A binder for this site on the bacterial ribosome hibernation promoting factor has to deal with mixed chemistry. Exposed aromatic rings lie between threonines on one side and lysines and acidic residues on the other. Covering the rings is worthwhile, but any polar group that loses its water along the way needs a new partner.

The target sequence is: MQQIQFTGQNVVITPTLREFTHTKFKRLERYADRITSLHVVFSVDNNKENPQFAEAKIHFPGTEIHASAESEDMYKTIDLLVDKLARQLGKHKGKSDGKKRGQHKILKEQDED

The starting design, a helical minibinder of 66 residues, is: SKKETRDAINESYHQIMLAIYYPNRAVEDNEGLSKEEKEELLKKLRELRKKVFEITEELLAAVDAQ

Backbone model:
Amino acid sequence: MQQIQFTGQNVVITPTLREFTHTKFKRLERYADRITSLHVVFSVDNNKENPQFAEAKIHFPGTEIHASAESEDMYKTIDLLVDKLARQLGKHKGKSDGKKRGQHKILKEQDED
Amino acid sequence: SKKETRDAINESYHQIMLAIYYPNRAVEDNEGLSKEEKEELLKKLRELRKKVFEITEELLAAVDAQ
Repeated sequence: MQQIQFTGQNVVITPTLREFTHTKFKRLERYADRITSLHVVFSVDNNKENPQFAEAKIHFPGTEIHASAESEDMYKTIDLLVDKLARQLGKHKGKSDGKKRGQHKILKEQDED
Repeated sequence: SKKETRDAINESYHQIMLAIYYPNRAVEDNEGLSKEEKEELLKKLRELRKKVFEITEELLAAVDAQ
């Protein structure tokens, strides 16, 4: 959907960060007709080599998709996150094209580190 | 107010970081640069991001001390 819920952990969620995220997530709109909620968490841990972290959960009827990414630059992290989400959404849409009755399948992406 | 000042500093921080993101991508995507030239430019952009972060933290700390 067009509404993204944001949470910041050691990150102030500013208008610039929100707007950039919304712009990048537009790439996912082709899958949006079945999304019930979309939540993005940004966090920073300056003790890490890649301190700019982001993760997202996308909920659909009967299932959810989760991805995360990190880098030196939050805006690059958002690019990486969107790439991962697009790949998972492509796999989820392929599965939903058949007849579904609210069945749930564990997505392989849950084995990601 | 302190809140308005902190909000302006944080927004400016993100605007500056976004402004650095674009040349960072342009360097990464430039097929006319050697690997060594890219690494040298990316190193300078990393140094710039680090300085922006450090100065931003100093500004926020100074506002909080008032």

All structures and binding outcomes here are computed predictions, not measurements. The binder's first helix runs across the site, while its second brings Arg46 and Arg49 up to target Glu72. Each variant makes one mutation in the incumbent, the best binder so far, which is initially the starting design.

Basically, Leu18Val pushes predicted binding downward. Leu18, on the first helix, rests against target Thr16, Phe20 and Tyr75. Valine keeps the aromatic contacts but no longer reaches Thr16, and binder Tyr21 trades packing on target Lys76 for Lys24. The shorter, β-branched side chain probably fits this surface less well.

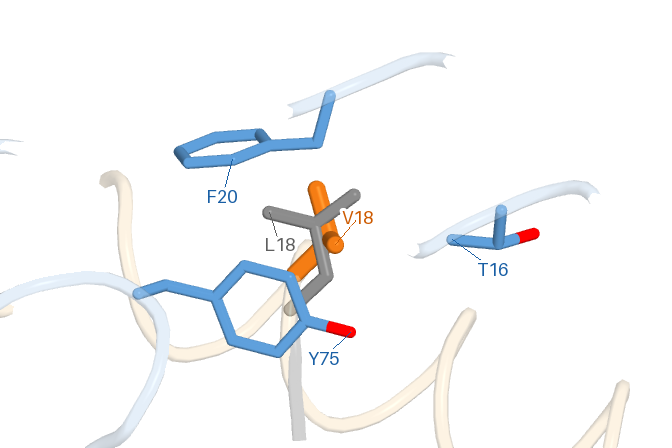
Leu18Val is shown with the old side chain in gray, the new one in orange, and target Thr16, Phe20 and Tyr75 in blue. Throughout, dashed lines are the polar contacts of just the one model drawn; a bond that most other predictions lack is treated as absent in the text.

Against the incumbent, the Arg25Tyr variant loses heavily on predicted affinity. Arg25, further along the first helix, forms a salt bridge with target Asp79 despite the like charge of target Lys24 nearby. With tyrosine, the binder cannot be placed reliably, which suggests that the bridge outweighs the repulsion.

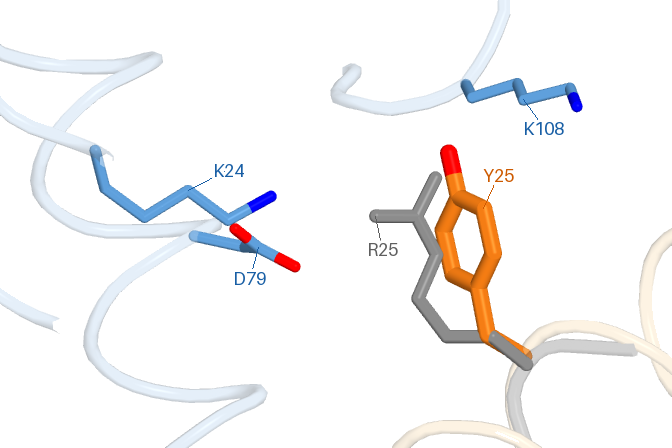
Arg25Tyr is shown with target Lys24, Asp79 and Lys108.

The computed effect of Glu11Lys on binding is strongly detrimental. Glu11, early in the first helix, touches target Pro15 and hydrogen-bonds to Thr14 and Thr16, including the Thr16 backbone. A carboxylate suits the start of a target helix, where backbone NH groups lack partners. Lysine cannot accept such bonds, a likely reason why no dependable complex emerges.

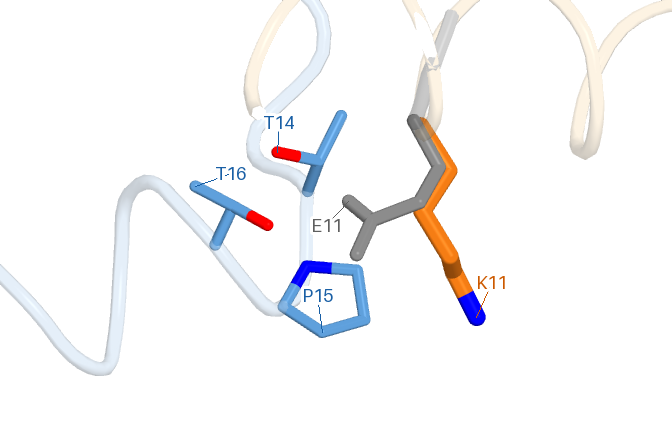
Glu11Lys is laid onto the earlier design's pose beside target Thr14, Pro15 and Thr16.

Modelled binding strength for the Tyr21Arg variant seems far lower than for the incumbent. From the first helix, Tyr21 lies against target Phe20, Tyr75, Lys76 and Asp79, and hydrogen-bonds to Lys24 and Asp79. The variant's placement is uncertain, but arginine would remove the ring and bring positive charge close to the target's lysines.

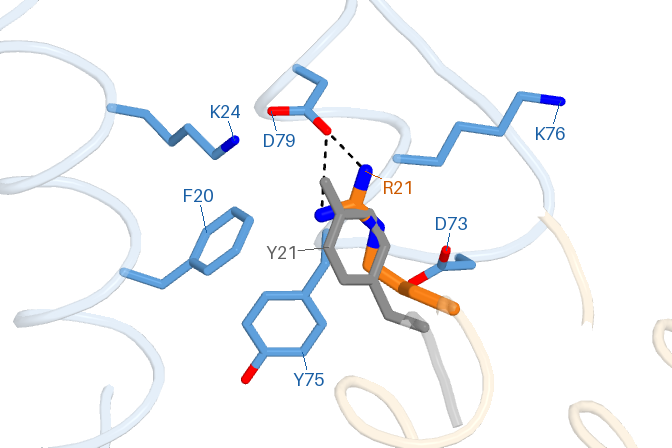
Tyr21Arg is shown with target Phe20, Lys24, Tyr75, Lys76 and Asp79.

Compared with the incumbent, the His14Val variant is predicted to bind much worse. His14, on the first helix, leans on target Thr14 and Thr16 and hydrogen-bonds to Tyr75. Valine yields no convincing bound arrangement, perhaps because it is too short to span the gap that the flat imidazole fills.

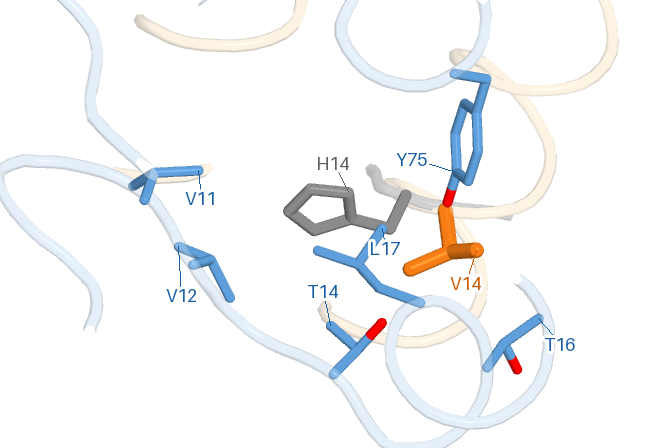
His14Val is shown with target residues including Thr14, Thr16 and Tyr75.

Glu11Tyr pushes expected binding sharply downward. Glutamate's hydrogen bonds to target Thr14 and Thr16 give way to a complex too uncertain to interpret. Since a neutral ring fares badly too, lysine's positive charge is unlikely to be the whole explanation at this position. What both variants lack is the carboxylate.

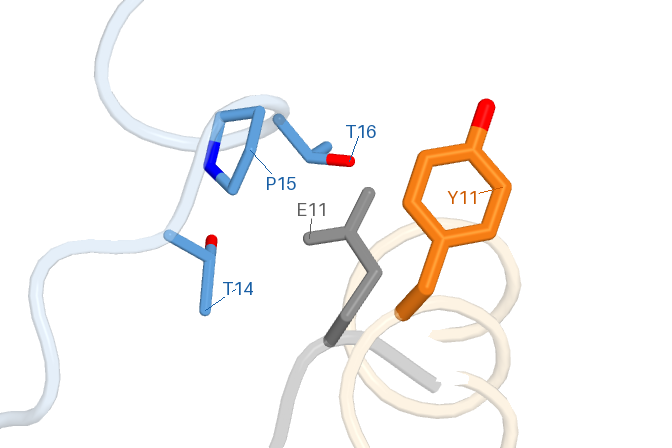
Glu11Tyr is shown with target Thr14, Pro15 and Thr16.

Against the incumbent, the Tyr21Leu variant loses on computed affinity by a wide margin. Leucine is hydrophobic, but offers neither a ring to target Phe20 and Tyr75 nor a hydroxyl to Lys24 and Asp79. The binder finds no settled position, so nonpolar bulk alone appears insufficient here.

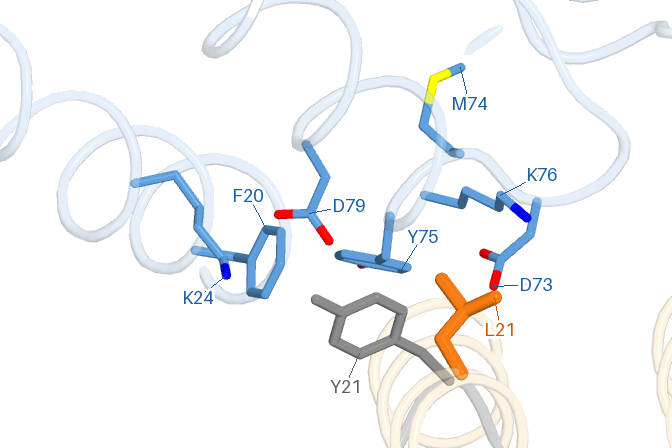
Tyr21Leu is laid onto the earlier design's pose near target Phe20, Lys24, Tyr75 and Asp79.

The effect of Tyr21Phe on predicted binding is severely detrimental. Phenylalanine still meets target Phe20, Tyr75 and Lys76, but the hydrogen bonds to Lys24 and Asp79 vanish, along with the packing on Asp79. This comparison isolates the hydroxyl. It can accept a hydrogen bond from lysine while donating one to aspartate, which plausibly explains its value.

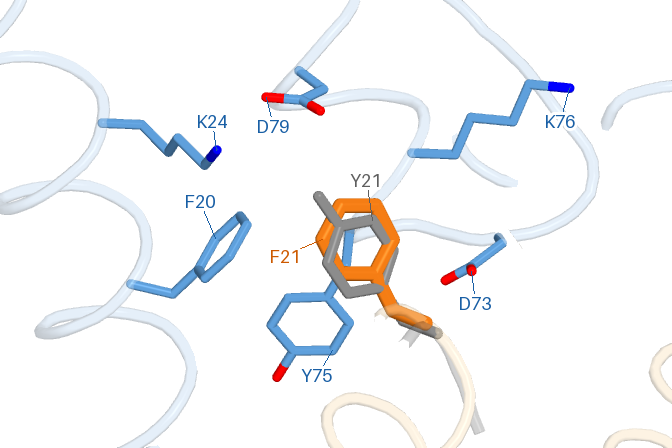
Tyr21Phe is shown with target Phe20, Lys24, Tyr75, Lys76 and Asp79.

Predicted binding strength for the Met17Leu variant seems higher than for the incumbent, and the mutation is carried forward. Both side chains reach from the first helix to target Tyr75, while binder Glu11 loses its hydrogen bond to target Thr14. These contacts do not explain the gain. Leucine has fewer rotatable bonds than methionine and may pay less entropy to settle against the ring.

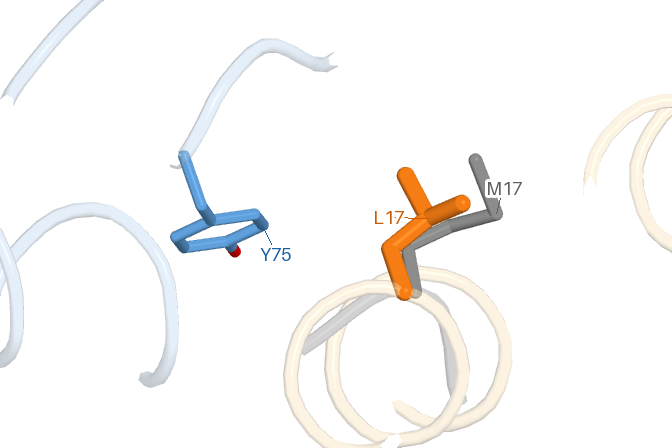
Met17Leu is shown with target Tyr75.

Set against this new incumbent, the Tyr21Gln variant is expected to bind far worse. Glutamine could in principle replace tyrosine's hydrogen bonds to target Lys24 and Asp79, yet no trustworthy complex results. Taken with phenylalanine, this suggests that the position needs a polar tip held in place by a rigid ring.

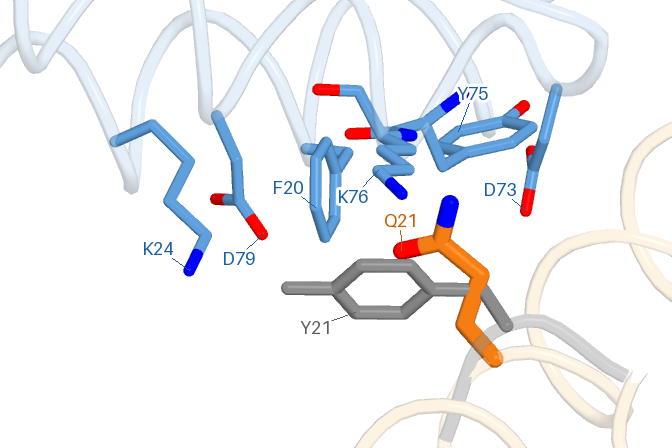
Tyr21Gln is laid onto the earlier design's pose near target Phe20, Lys24, Tyr75 and Asp79.

Basically, Leu59Gln pushes predicted binding upward, and it joins Met17Leu in the incumbent. Position 59 lies late in the second helix, where neither residue makes lasting contact with the target. An indirect effect on the binder's own fold or surface is possible, but the interface supplies no explanation.

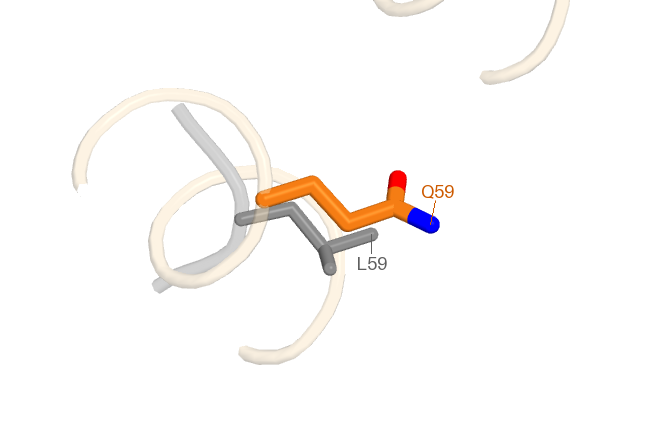
Leu59Gln is shown with no target residue close enough to draw.

Against the incumbent, the Asn10His variant roughly ties on modelled affinity and is not kept. Asparagine and histidine both touch target Val12 from the first helix. Neither hydrogen-bonds to the target, so one modest polar side chain can apparently stand in for the other.

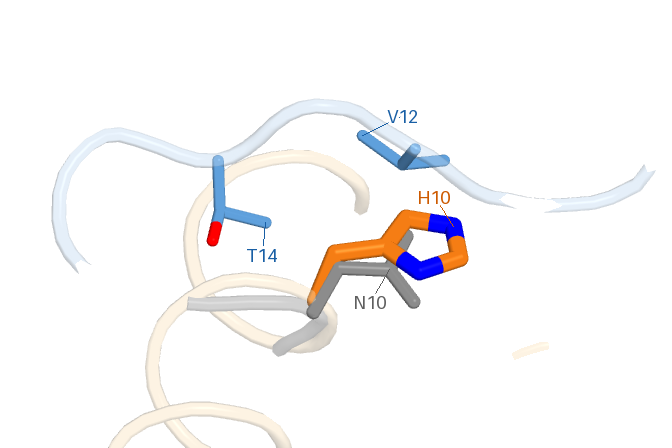
Asn10His is shown with target Val12 and Thr14.

The computed effect of Glu54Ala on binding is essentially neutral, so the incumbent stands. Neither glutamate nor alanine steadily engages the target from this second-helix position, and removing the charge breaks no salt bridge across the interface.

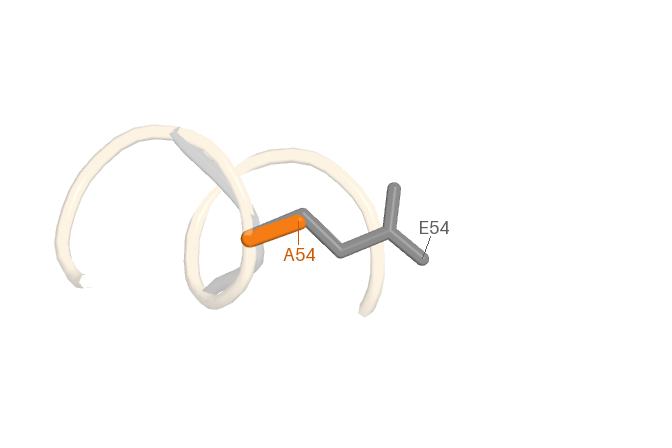
Glu54Ala is shown with no target residue near enough to include.

Expected binding strength for the Lys44Ala variant seems about level with the incumbent, which keeps its lysine. This second-helix position has no regular target partner before or after, although binder Arg46 does. Residues two apart on a helix point in nearly opposite directions.

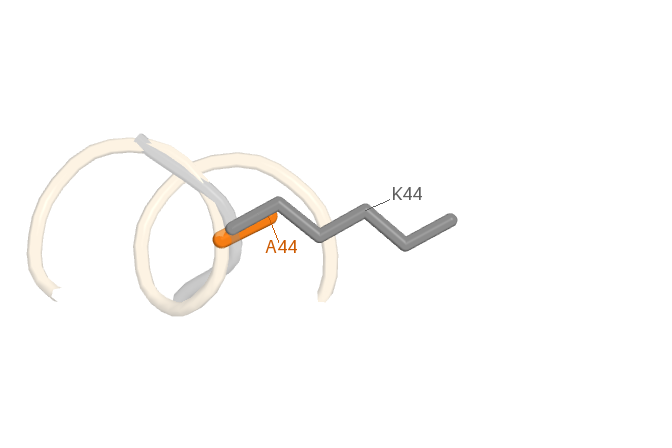
Lys44Ala is shown with no target residue within drawing range.

Compared with the incumbent, the Asn10Lys variant is predicted to bind worse. Lysine retains asparagine's contact with target Val12, and binder Glu11 even regains its hydrogen bond to target Thr14, so the contacts leave the loss unexplained. Given that histidine is tolerated, a full charge beside the nonpolar valine may be the cost.

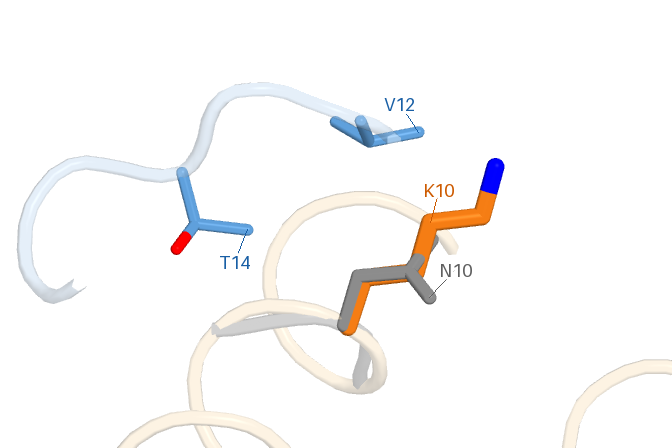
Asn10Lys is shown with target Val12 and Thr14.

Leu18Phe pushes computed binding steeply downward. Phenylalanine touches target Thr16, Phe20 and Tyr75 just as leucine does, and binder Arg49 gains a salt bridge to target Asp73, neither of which accounts for the drop. With smaller valine and larger phenylalanine both disfavored, the reasonable inference is that this spot selects for leucine's size and shape.

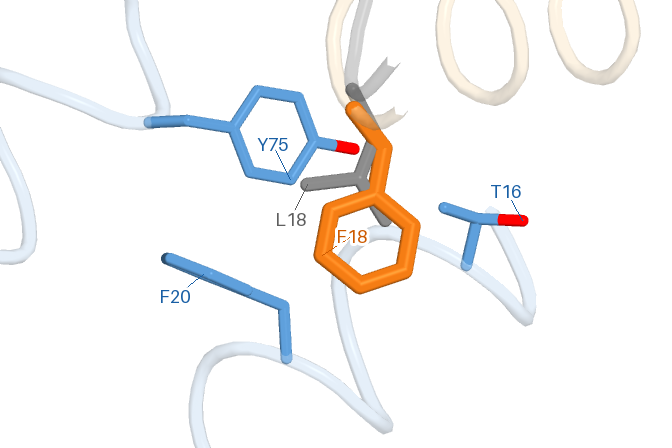
Leu18Phe is shown with target Thr16, Phe20 and Tyr75.

Against the incumbent, the Glu31Asp variant about ties on predicted affinity and is set aside. The mutation shortens an acidic side chain in the loop between the binder's helices, where neither version holds a contact with the target.

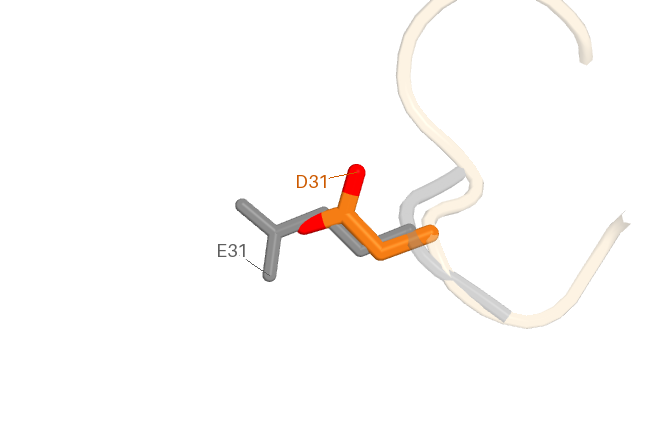
Glu31Asp is shown with no target residue close enough to appear.

The modelled effect of His14Phe on binding is roughly neutral, and histidine stays. Phenylalanine keeps the packing on target Thr14 and Thr16 and adds target Val11, Leu17 and Tyr75, while a backbone hydrogen bond to Tyr75 replaces the side-chain one. Elsewhere, binder Glu11 regains its bond to target Thr14, but binder Leu18 and Tyr21 lose touch with target Thr16 and Lys76, respectively. The gains may offset the losses. Read alongside valine, this result points to a flat ring as the useful feature.

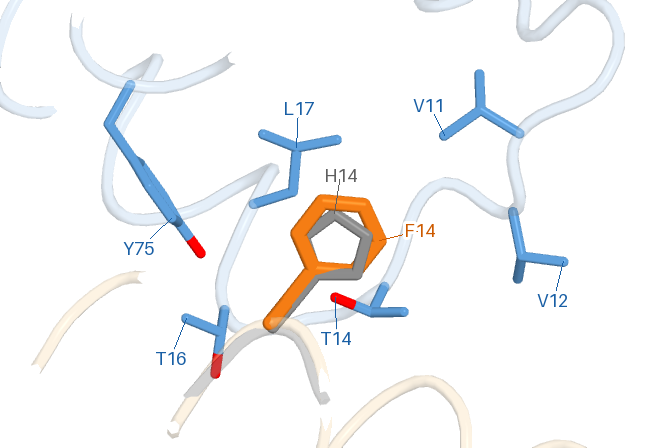
His14Phe is shown with target Val11, Val12, Thr14, Thr16, Leu17 and Tyr75.

The best design overall carries Met17Leu and Leu59Gln. Its interface is modelled with confidence, and it is predicted to bind far better than the starting design.

Its sequence is: SKKETRDAINESYHQILLAIYYPNRAVEDNEGLSKEEKEELLKKLRELRKKVFEITEEQLAAVDAQ

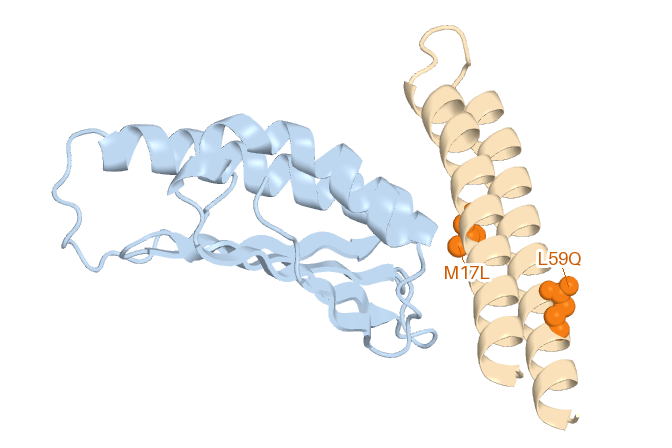
The final complex is shown with the target in pale blue, the binder in pale orange, and the Met17Leu and Leu59Gln side chains as orange spheres.

The predictions favor a binder whose first helix covers target Phe20 and Tyr75 while satisfying the polar groups on either side. At binder position 21 they favor tyrosine, with its ring against the aromatics and its hydroxyl between target Lys24 and Asp79. They also favor glutamate at 11 for target Thr16, arginine at 25 for target Asp79, a histidine or phenylalanine ring at 14, and leucines at 17 and 18. Salt bridges from binder Glu28 to target Lys76, and from binder Arg46 and Arg49 to target Glu72, complete the modelled interface, though no variant tests them.

Away from the target, glutamine is preferred to leucine at binder position 59 for reasons that remain unclear, while the mutations at 31, 44 and 54 make little difference. The changes to avoid, on these predictions, are removing either the ring or the hydroxyl at 21, giving up the charge at 11 or 25, shrinking 14 to valine, making 18 smaller or bulkier, and placing lysine at 10.